# Nanobody substitutions against a molybdopterin synthase sulfur carrier subunit

The target is the molybdopterin synthase sulfur carrier subunit from Bacteroidota.

Target sequence: MQIKLKYFGEIAELIGSTEEVIKVDEGYYSNHLCNLLEKKHRGINSINYRIAINQAISNDTVVLNEADEVAFLPSFAGG

Starting nanobody, numbered sequentially along the chain: EVQLQESGGGLVQAGGSLRLSCAASGSTFRIFYAGWYRQAPGKQREVVAVITSGGSTEYVDSVKGRFTISRDNAKNTVYLQMNSLKPEDTAVYYCNVIFAKAPLSSEWGKGTLVTVSS

Predicted structure:
Amino acid sequence: MQIKLKYFGEIAELIGSTEEVIKVDEGYYSNHLCNLLEKKHRGINSINYRIAINQAISNDTVVLNEADEVAFLPSFAGG
Amino acid sequence: EVQLQESGGGLVQAGGSLRLSCAASGSTFRIFYAGWYRQAPGKQREVVAVITSGGSTEYVDSVKGRFTISRDNAKNTVYLQMNSLKPEDTAVYYCNVIFAKAPLSSEWGKGTLVTVSS
């Protein structure tokens, strides 16, 4: 399935792009997606961020669906 | 075309206060997520404060208790109240506003210089 990734703020500057489309297995979880991107884009794990799935801030791990939009937002919620 | 107009920067002595404003024009979409960022000479731009559409706020540790981010949804404006300013706060301050549209998109302000002298 395809997931739309949107990058904002410092995250977009580090990656060098504001968006990406990625293909993942059906039933992929949001935390697996974050881990995948941290491995793909070195340095992103040094930036505190949170995600929003389809414009809803995600506080918990959830399953992703085809064509979901996952936004990566600069944040400090990790203390 | 959406434009962000920043104001409120300037020269201030240590211990002083400034209030930055970032007004969005040319957009009918509400603010989904916004932040203030700063870039000191020779450094990378860093996030200072963020505010969600629900009004939740977060700050980098170095400004907690001194800076307050806020917004006025009716005016599509984001504010940064900066109190107890220190020389280390000297930087160009930028706002970044993410508008609630599909797909999400953001705009950067042009930057406003804040200089804090001792």

Every structure and binding outcome here comes from computation, with nothing measured experimentally.

## 1. Positions 59 and 98

What follows from changing the binder's tyrosine 59 to valine in CDR2 and isoleucine 98 to valine in CDR3?

Predicted binding is improved, and this mutant becomes the running best. Val59 only grazes the target's Phe76, as tyrosine does, while Val98 keeps isoleucine's hydrophobic contact with the target's Phe8. These contacts neither explain the gain nor show which substitution supplies it.

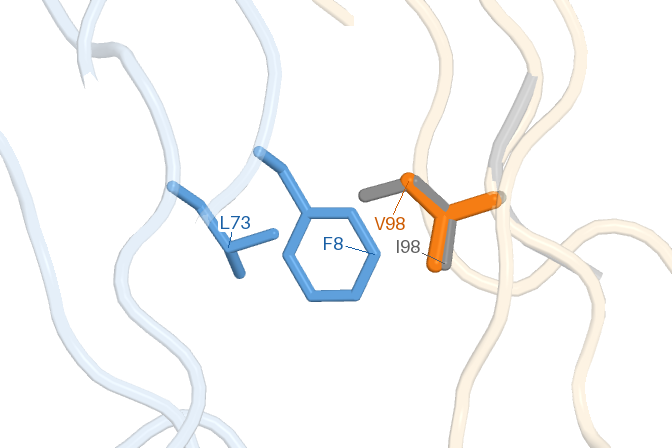
Isoleucine 98 to valine near target Phe8 and Leu73, with the old side chain gray, the new one orange and target residues blue. The close-ups each come from a single predicted structure, whose polar contacts are dashed; the text goes by what most predictions agree on, which may be fewer bonds.

## 2. Position 104

How does the binder fare with leucine 104 to phenylalanine in CDR3?

Predicted binding is sharply reduced. Leu104 lies against the target's Phe8 and Gln55 and forms backbone hydrogen bonds with its Lys6 and Glu69, whereas the mutant cannot be placed reliably. Phenylalanine is also hydrophobic, so shape probably matters here.

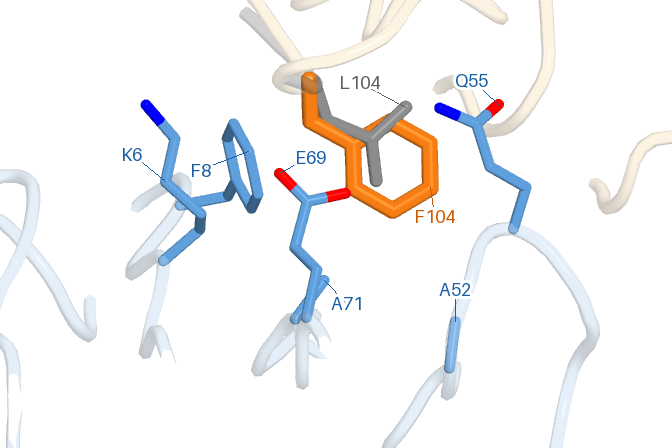
Leucine 104 to phenylalanine among target Lys6, Phe8, Gln55 and Glu69.

## 3. Positions 52, 96 and 105

What is the effect of threonine 52 to serine in CDR2, with asparagine 96 to valine and serine 105 to arginine in CDR3?

The modelled interaction gets much weaker, leaving no dependable complex. The original residues only brush the target's Arg50, Gly9 and Phe8, respectively. Such light contacts do not account for the loss, which might instead involve loop shape.

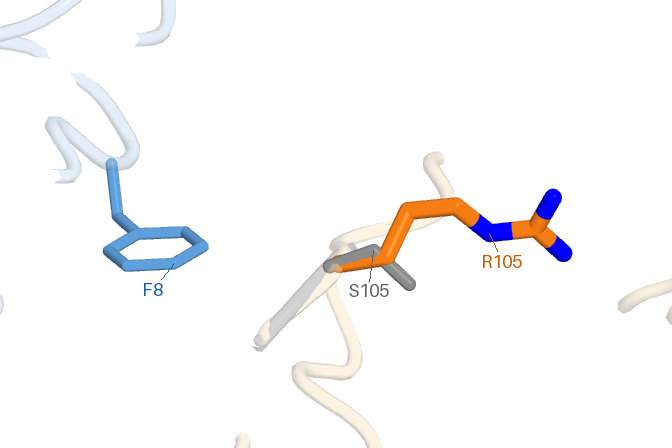
Serine 105 to arginine beside target Phe8.

## 4. Positions 32, 101 and 104

What happens with phenylalanine 32 to arginine in CDR1, plus lysine 101 to histidine and leucine 104 to aspartate in CDR3?

The combination is predicted to be strongly deleterious, and its placement is uncertain. In the running best, Phe32 rests on the target's Ala52 and Gln55, and the Lys101 backbone hydrogen-bonds to that glutamine. Replacing Phe32 and Leu104 with charged residues plausibly spoils their hydrophobic packing.

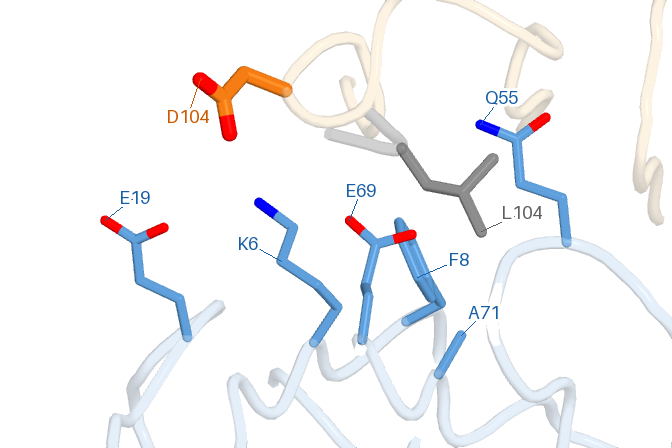
Leucine 104 to aspartate, overlaid on the earlier pose near target Lys6, Phe8 and Glu69.

## 5. Positions 32, 33 and 105

How do phenylalanine 32 to tyrosine and tyrosine 33 to phenylalanine in CDR1 fare alongside serine 105 to proline in CDR3?

They are expected to hurt greatly, and no convincing complex emerges. Tyr33 normally contacts the target's Arg50 and Leu73 and hydrogen-bonds to its Pro74 backbone. Phenylalanine lacks the hydroxyl for that bond, although the added hydroxyl at 32 or a proline constraining CDR3 could also be responsible.

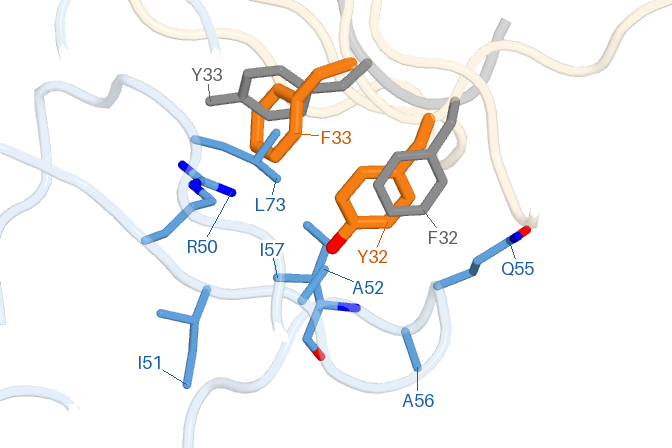
Phenylalanine 32 to tyrosine and tyrosine 33 to phenylalanine, overlaid on the earlier pose near target Arg50, Ala52 and Leu73.

## 6. Positions 52, 59 and 100

What comes of threonine 52 to serine and valine 59 to tyrosine in CDR2, with alanine 100 to glycine in CDR3?

Predicted binding is reduced. Ser52 has no steady target contact, and the binder's Tyr33 also loses touch with the target's Arg50. Positions 59 and 100 still skim the target's Phe76 and Gln55, respectively. Poorer packing around Arg50 or a looser CDR3 may contribute.

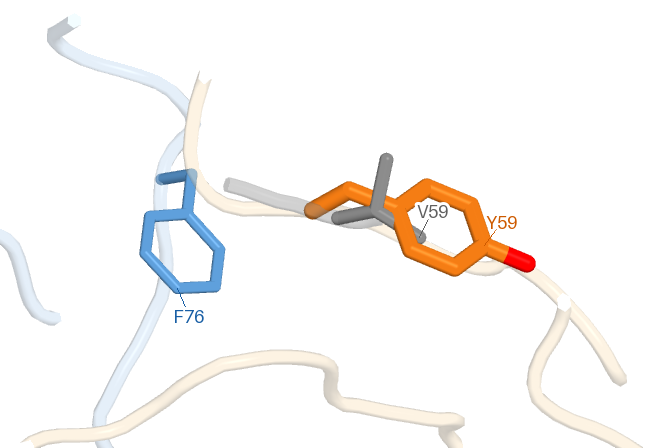
Valine 59 to tyrosine beside target Phe76.

## 7. Positions 33, 59 and 101

What results from tyrosine 33 to glutamine in CDR1, valine 59 to threonine in CDR2 and lysine 101 to arginine in CDR3?

The modelled interaction becomes far weaker. Gln33 retains the target's Leu73 and the Pro74 hydrogen bond but loses Arg50, while contacts at 59 and 101 persist. The binder's Phe32 and Val98 even gain contacts with target Ile57 and Leu73, respectively. Losing the aromatic ring may be costly, but the contacts poorly explain so large a drop.

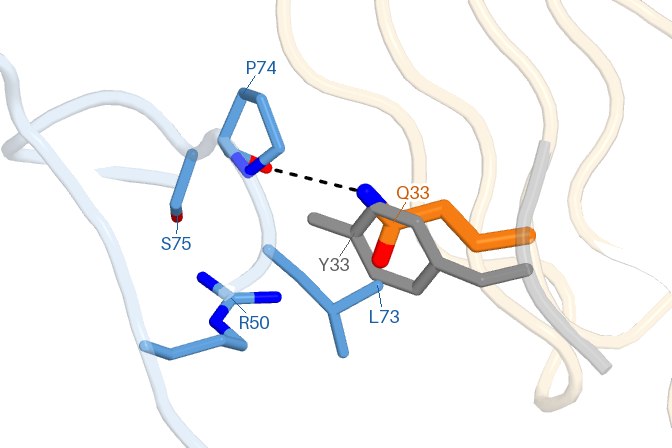
Tyrosine 33 to glutamine near target Arg50, Leu73 and Pro74.

## 8. Position 32

What does phenylalanine 32 to glycine in CDR1 do by itself?

It is predicted to be highly deleterious. Glycine has no side chain to cover the target's Ala52 and Gln55, and the binder finds no trustworthy position. This suggests that the ring is an anchor, though glycine may also loosen the loop.

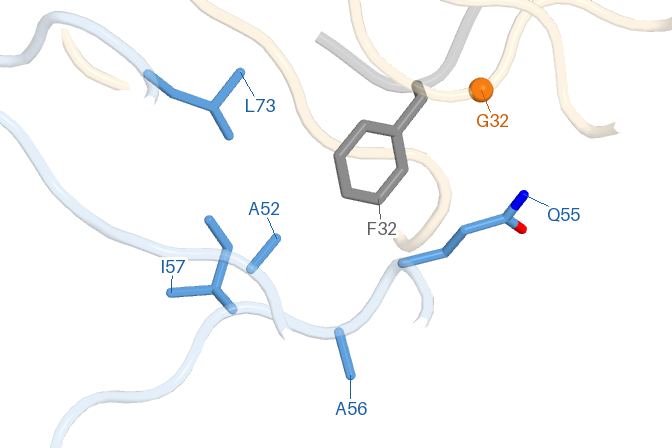
Phenylalanine 32 to glycine near target Ala52, Gln55 and Ile57.

## 9. Positions 33, 103 and 104

How does the binder respond to tyrosine 33 to glutamate in CDR1, with proline 103 to alanine and leucine 104 to isoleucine in CDR3?

Predicted binding is greatly reduced, with no reliable arrangement of the complex. Pro103 ordinarily lies against the target's Lys6. Glutamate puts a charge where Tyr33 meets the target's Leu73, and isoleucine branches closer to the backbone than leucine. Any of the three could disturb the fit.

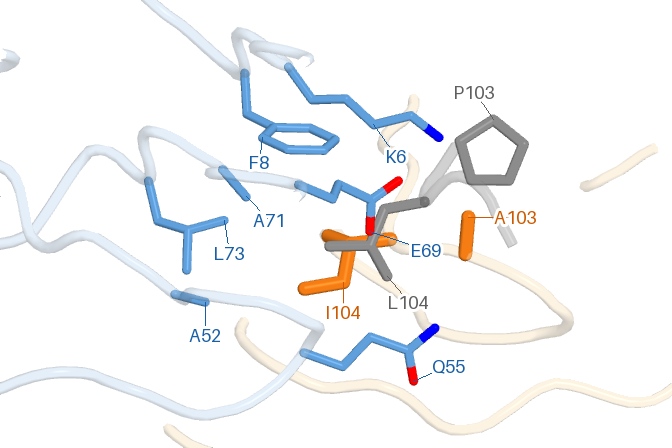
Leucine 104 to isoleucine and proline 103 to alanine near target Lys6, Phe8 and Glu69.

## 10. Positions 33 and 98

What is expected from tyrosine 33 to tryptophan in CDR1 and valine 98 to tyrosine in CDR3?

The pair is expected to hurt severely, and the binding geometry becomes uncertain. Both substitutions add bulk, one where Tyr33 meets the target's Leu73 and Pro74, the other where Val98 meets its Phe8. Crowding is a reasonable inference.

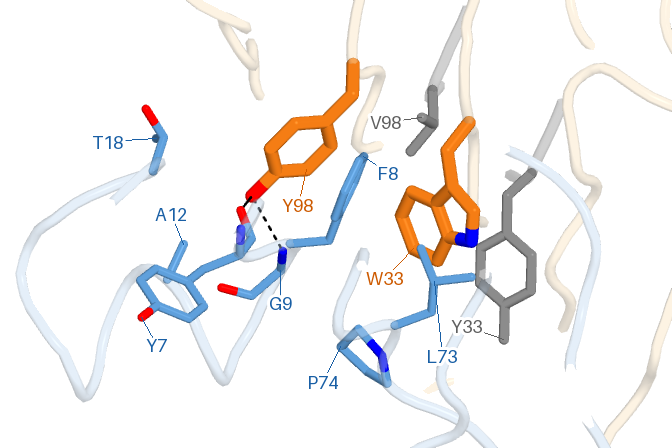
Tyrosine 33 to tryptophan and valine 98 to tyrosine near target Phe8, Leu73 and Pro74.

## 11. Position 106

What is the effect of serine 106 to aspartate in CDR3?

Predicted binding is essentially unchanged, and the running best keeps serine. Both residues touch the target's Phe8. This position appears to accept a small charged side chain, perhaps because the charge can face solvent.

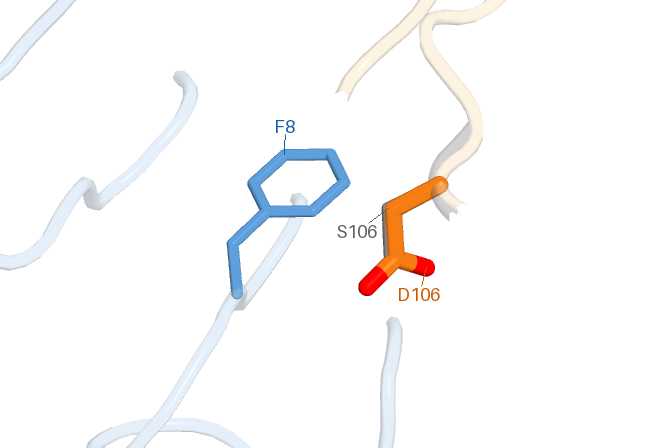
Serine 106 to aspartate beside target Phe8.

## 12. Positions 32 and 104

What follows from phenylalanine 32 to arginine in CDR1 with leucine 104 to tryptophan in CDR3?

The modelled interaction weakens drastically, and no credible complex remains. Both original residues lean on the target's Gln55, and each has already proved sensitive alone. Charge at 32 and extra bulk at 104 may both interfere.

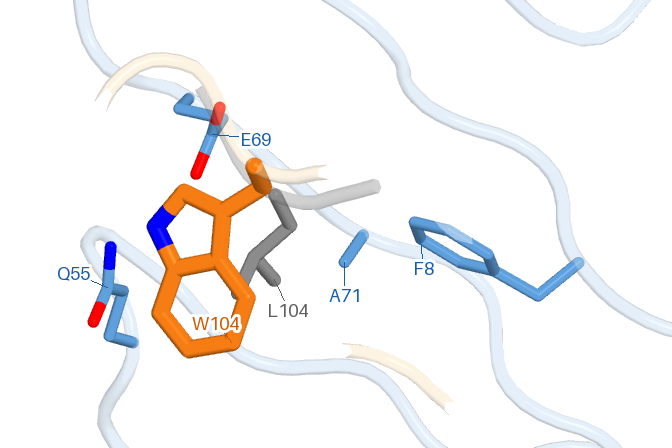
Leucine 104 to tryptophan, overlaid on the earlier pose near target Phe8, Gln55 and Glu69.

## 13. Positions 33 and 100

How does tyrosine 33 to tryptophan in CDR1 fare with alanine 100 to glycine in CDR3?

Predicted binding is reduced. Trp33 keeps tyrosine's contacts, including the hydrogen bond to the target's Pro74, and adds Ile57. Gly100, like alanine, grazes the target's Gln55. These contacts leave the decline unexplained, though glycine's flexibility may matter. Since tryptophan can fit here, Tyr98 becomes the likelier culprit in mutant 10.

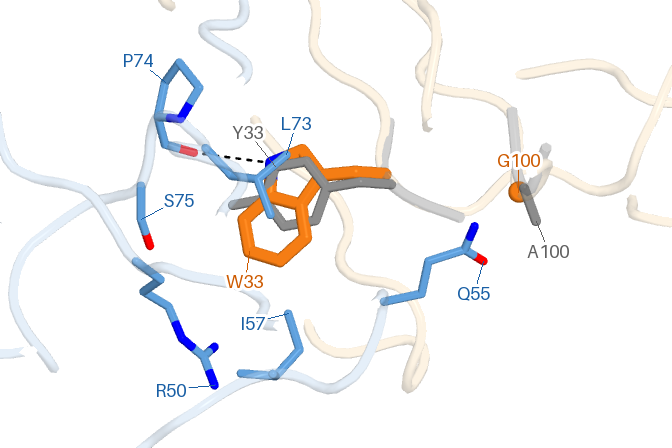
Tyrosine 33 to tryptophan and alanine 100 to glycine near target Gln55, Ile57, Leu73 and Pro74.

## 14. Positions 104 and 106

What happens with leucine 104 to glutamate and serine 106 to valine, both in CDR3?

This mutant is predicted to be very deleterious and cannot be positioned with confidence. Both original residues contact the target's Phe8. Glutamate would bring negative charge near that ring and the target's Glu69, a plausible mismatch, although valine's share is unknown.

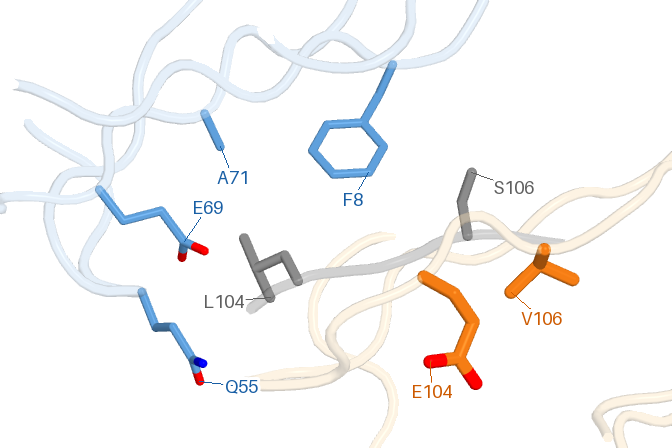
Leucine 104 to glutamate and serine 106 to valine, overlaid on the earlier pose near target Phe8 and Glu69.

## 15. Position 103

What does proline 103 to phenylalanine in CDR3 do by itself?

The modelled interaction gets stronger, making this mutant the running best. Proline's contact with the target's Lys6 gives way to phenylalanine's with Glu69. The binder's Ala102 gains a backbone hydrogen bond to target Gln55, and Phe32 reaches target Ile57. The ring may cover more strand surface, while removing proline may let the loop settle closer.

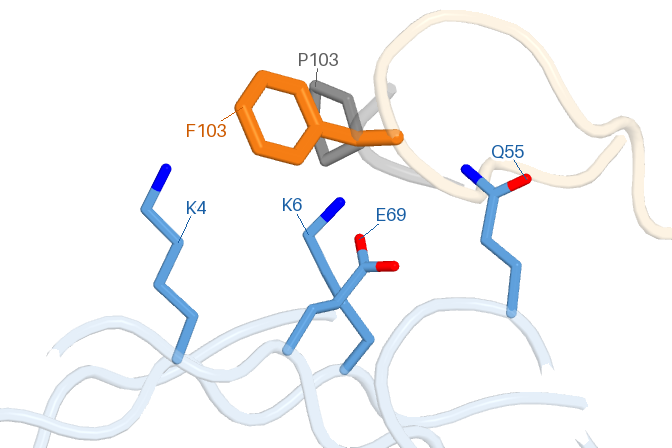
Proline 103 to phenylalanine near target Lys4, Lys6, Gln55 and Glu69.

## 16. Positions 32, 33 and 58

What results from phenylalanine 32 to tyrosine and tyrosine 33 to aspartate in CDR1, with glutamate 58 to glycine in CDR2?

Predicted binding is heavily reduced, and the placement is unreliable. In the running best, Glu58 forms a salt bridge with the target's Arg50, hydrogen-bonds to its Ser75 and Phe76 backbone, and rests against Phe76. Removing this side chain while altering both CDR1 rings probably sacrifices too much.

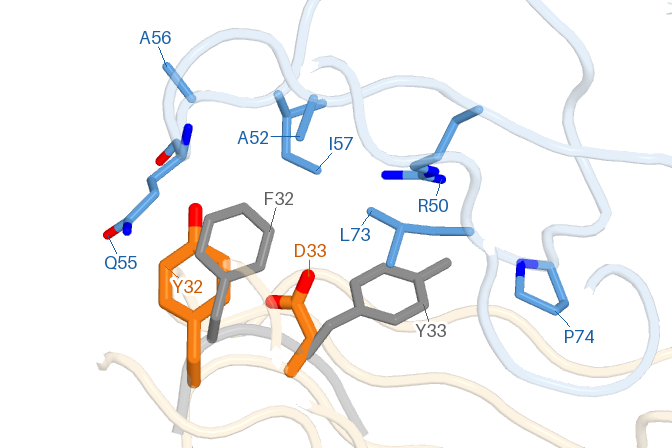
Phenylalanine 32 to tyrosine and tyrosine 33 to aspartate, overlaid on the earlier pose near target Arg50, Ile57 and Leu73.

## 17. Positions 52, 100 and 101

What comes of threonine 52 to aspartate in CDR2, with alanine 100 to proline and lysine 101 to arginine in CDR3?

Together they are predicted to be beneficial, and all three enter the running best. Asp52 turns a glancing contact with the target's Arg50 into a salt bridge, while the binder's Glu58 and Tyr33 lose their interactions with that arginine. Pro100 still brushes the target's Gln55, and Arg101 preserves the backbone hydrogen bond to it. The new charge pairing or a stiffer loop could explain the gain, but neither is tested alone.

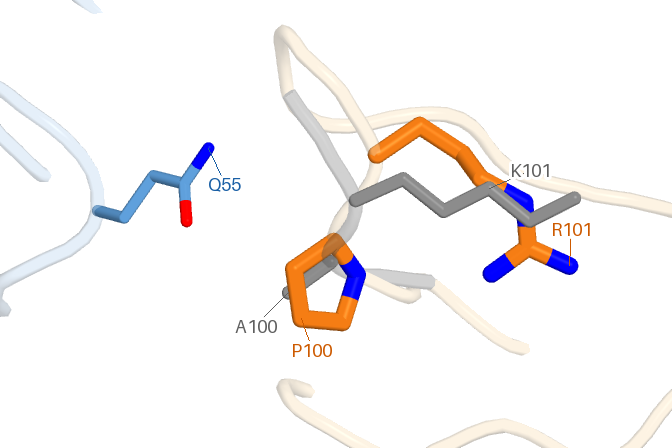
Lysine 101 to arginine and alanine 100 to proline beside target Gln55.

## What the predictions favor

The best design overall is mutant 17, which carries Asp52, Val59, Val98, Pro100, Arg101 and Phe103. Its interface is modelled with confidence, and its predicted binding is greatly improved over the start.

Final nanobody: EVQLQESGGGLVQAGGSLRLSCAASGSTFRIFYAGWYRQAPGKQREVVAVIDSGGSTEVVDSVKGRFTISRDNAKNTVYLQMNSLKPEDTAVYYCNVVFPRAFLSSEWGKGTLVTVSS

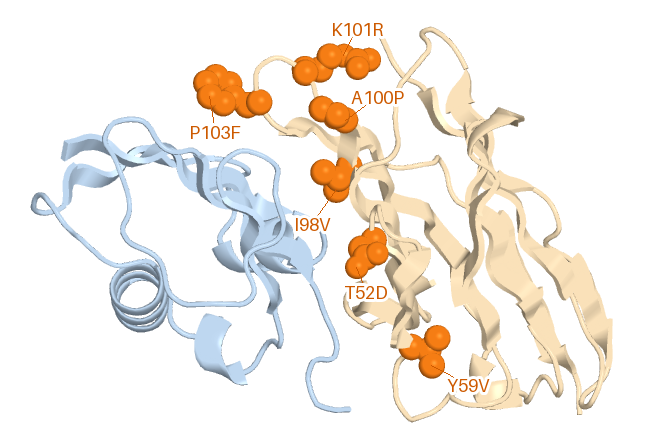
The final complex, with the target pale blue, the binder pale orange and side chains differing from the start as orange spheres.

The predictions favor hydrophobic cover for the target's strands and adjoining loops: Phe32 over target Ala52, Gln55 and Ile57, Leu104 and a compact Val98 against target Phe8, and Phe103 against target Lys4 and Glu69. Tyr33 suits target Leu73 while donating a hydrogen bond to the Pro74 backbone.

Polar contacts complete the fit. An acidic residue at 52 pairs with target Arg50, Glu58 bonds to target Ser75 and Phe76, and the CDR3 backbone bonds to target Lys6, Gln55 and Glu69. Framework residues, never varied here, also contribute, notably Arg45 pairing with target Glu13 and Val47 contacting target Glu10, Pro74 and Phe76.

The clearest things to avoid are glycine at 32 and phenylalanine at 104. Other replacements at 32, 33 or 104, a bulky residue at 98 and glycine at 100 are also expected to hurt, although that evidence comes only from combined substitutions.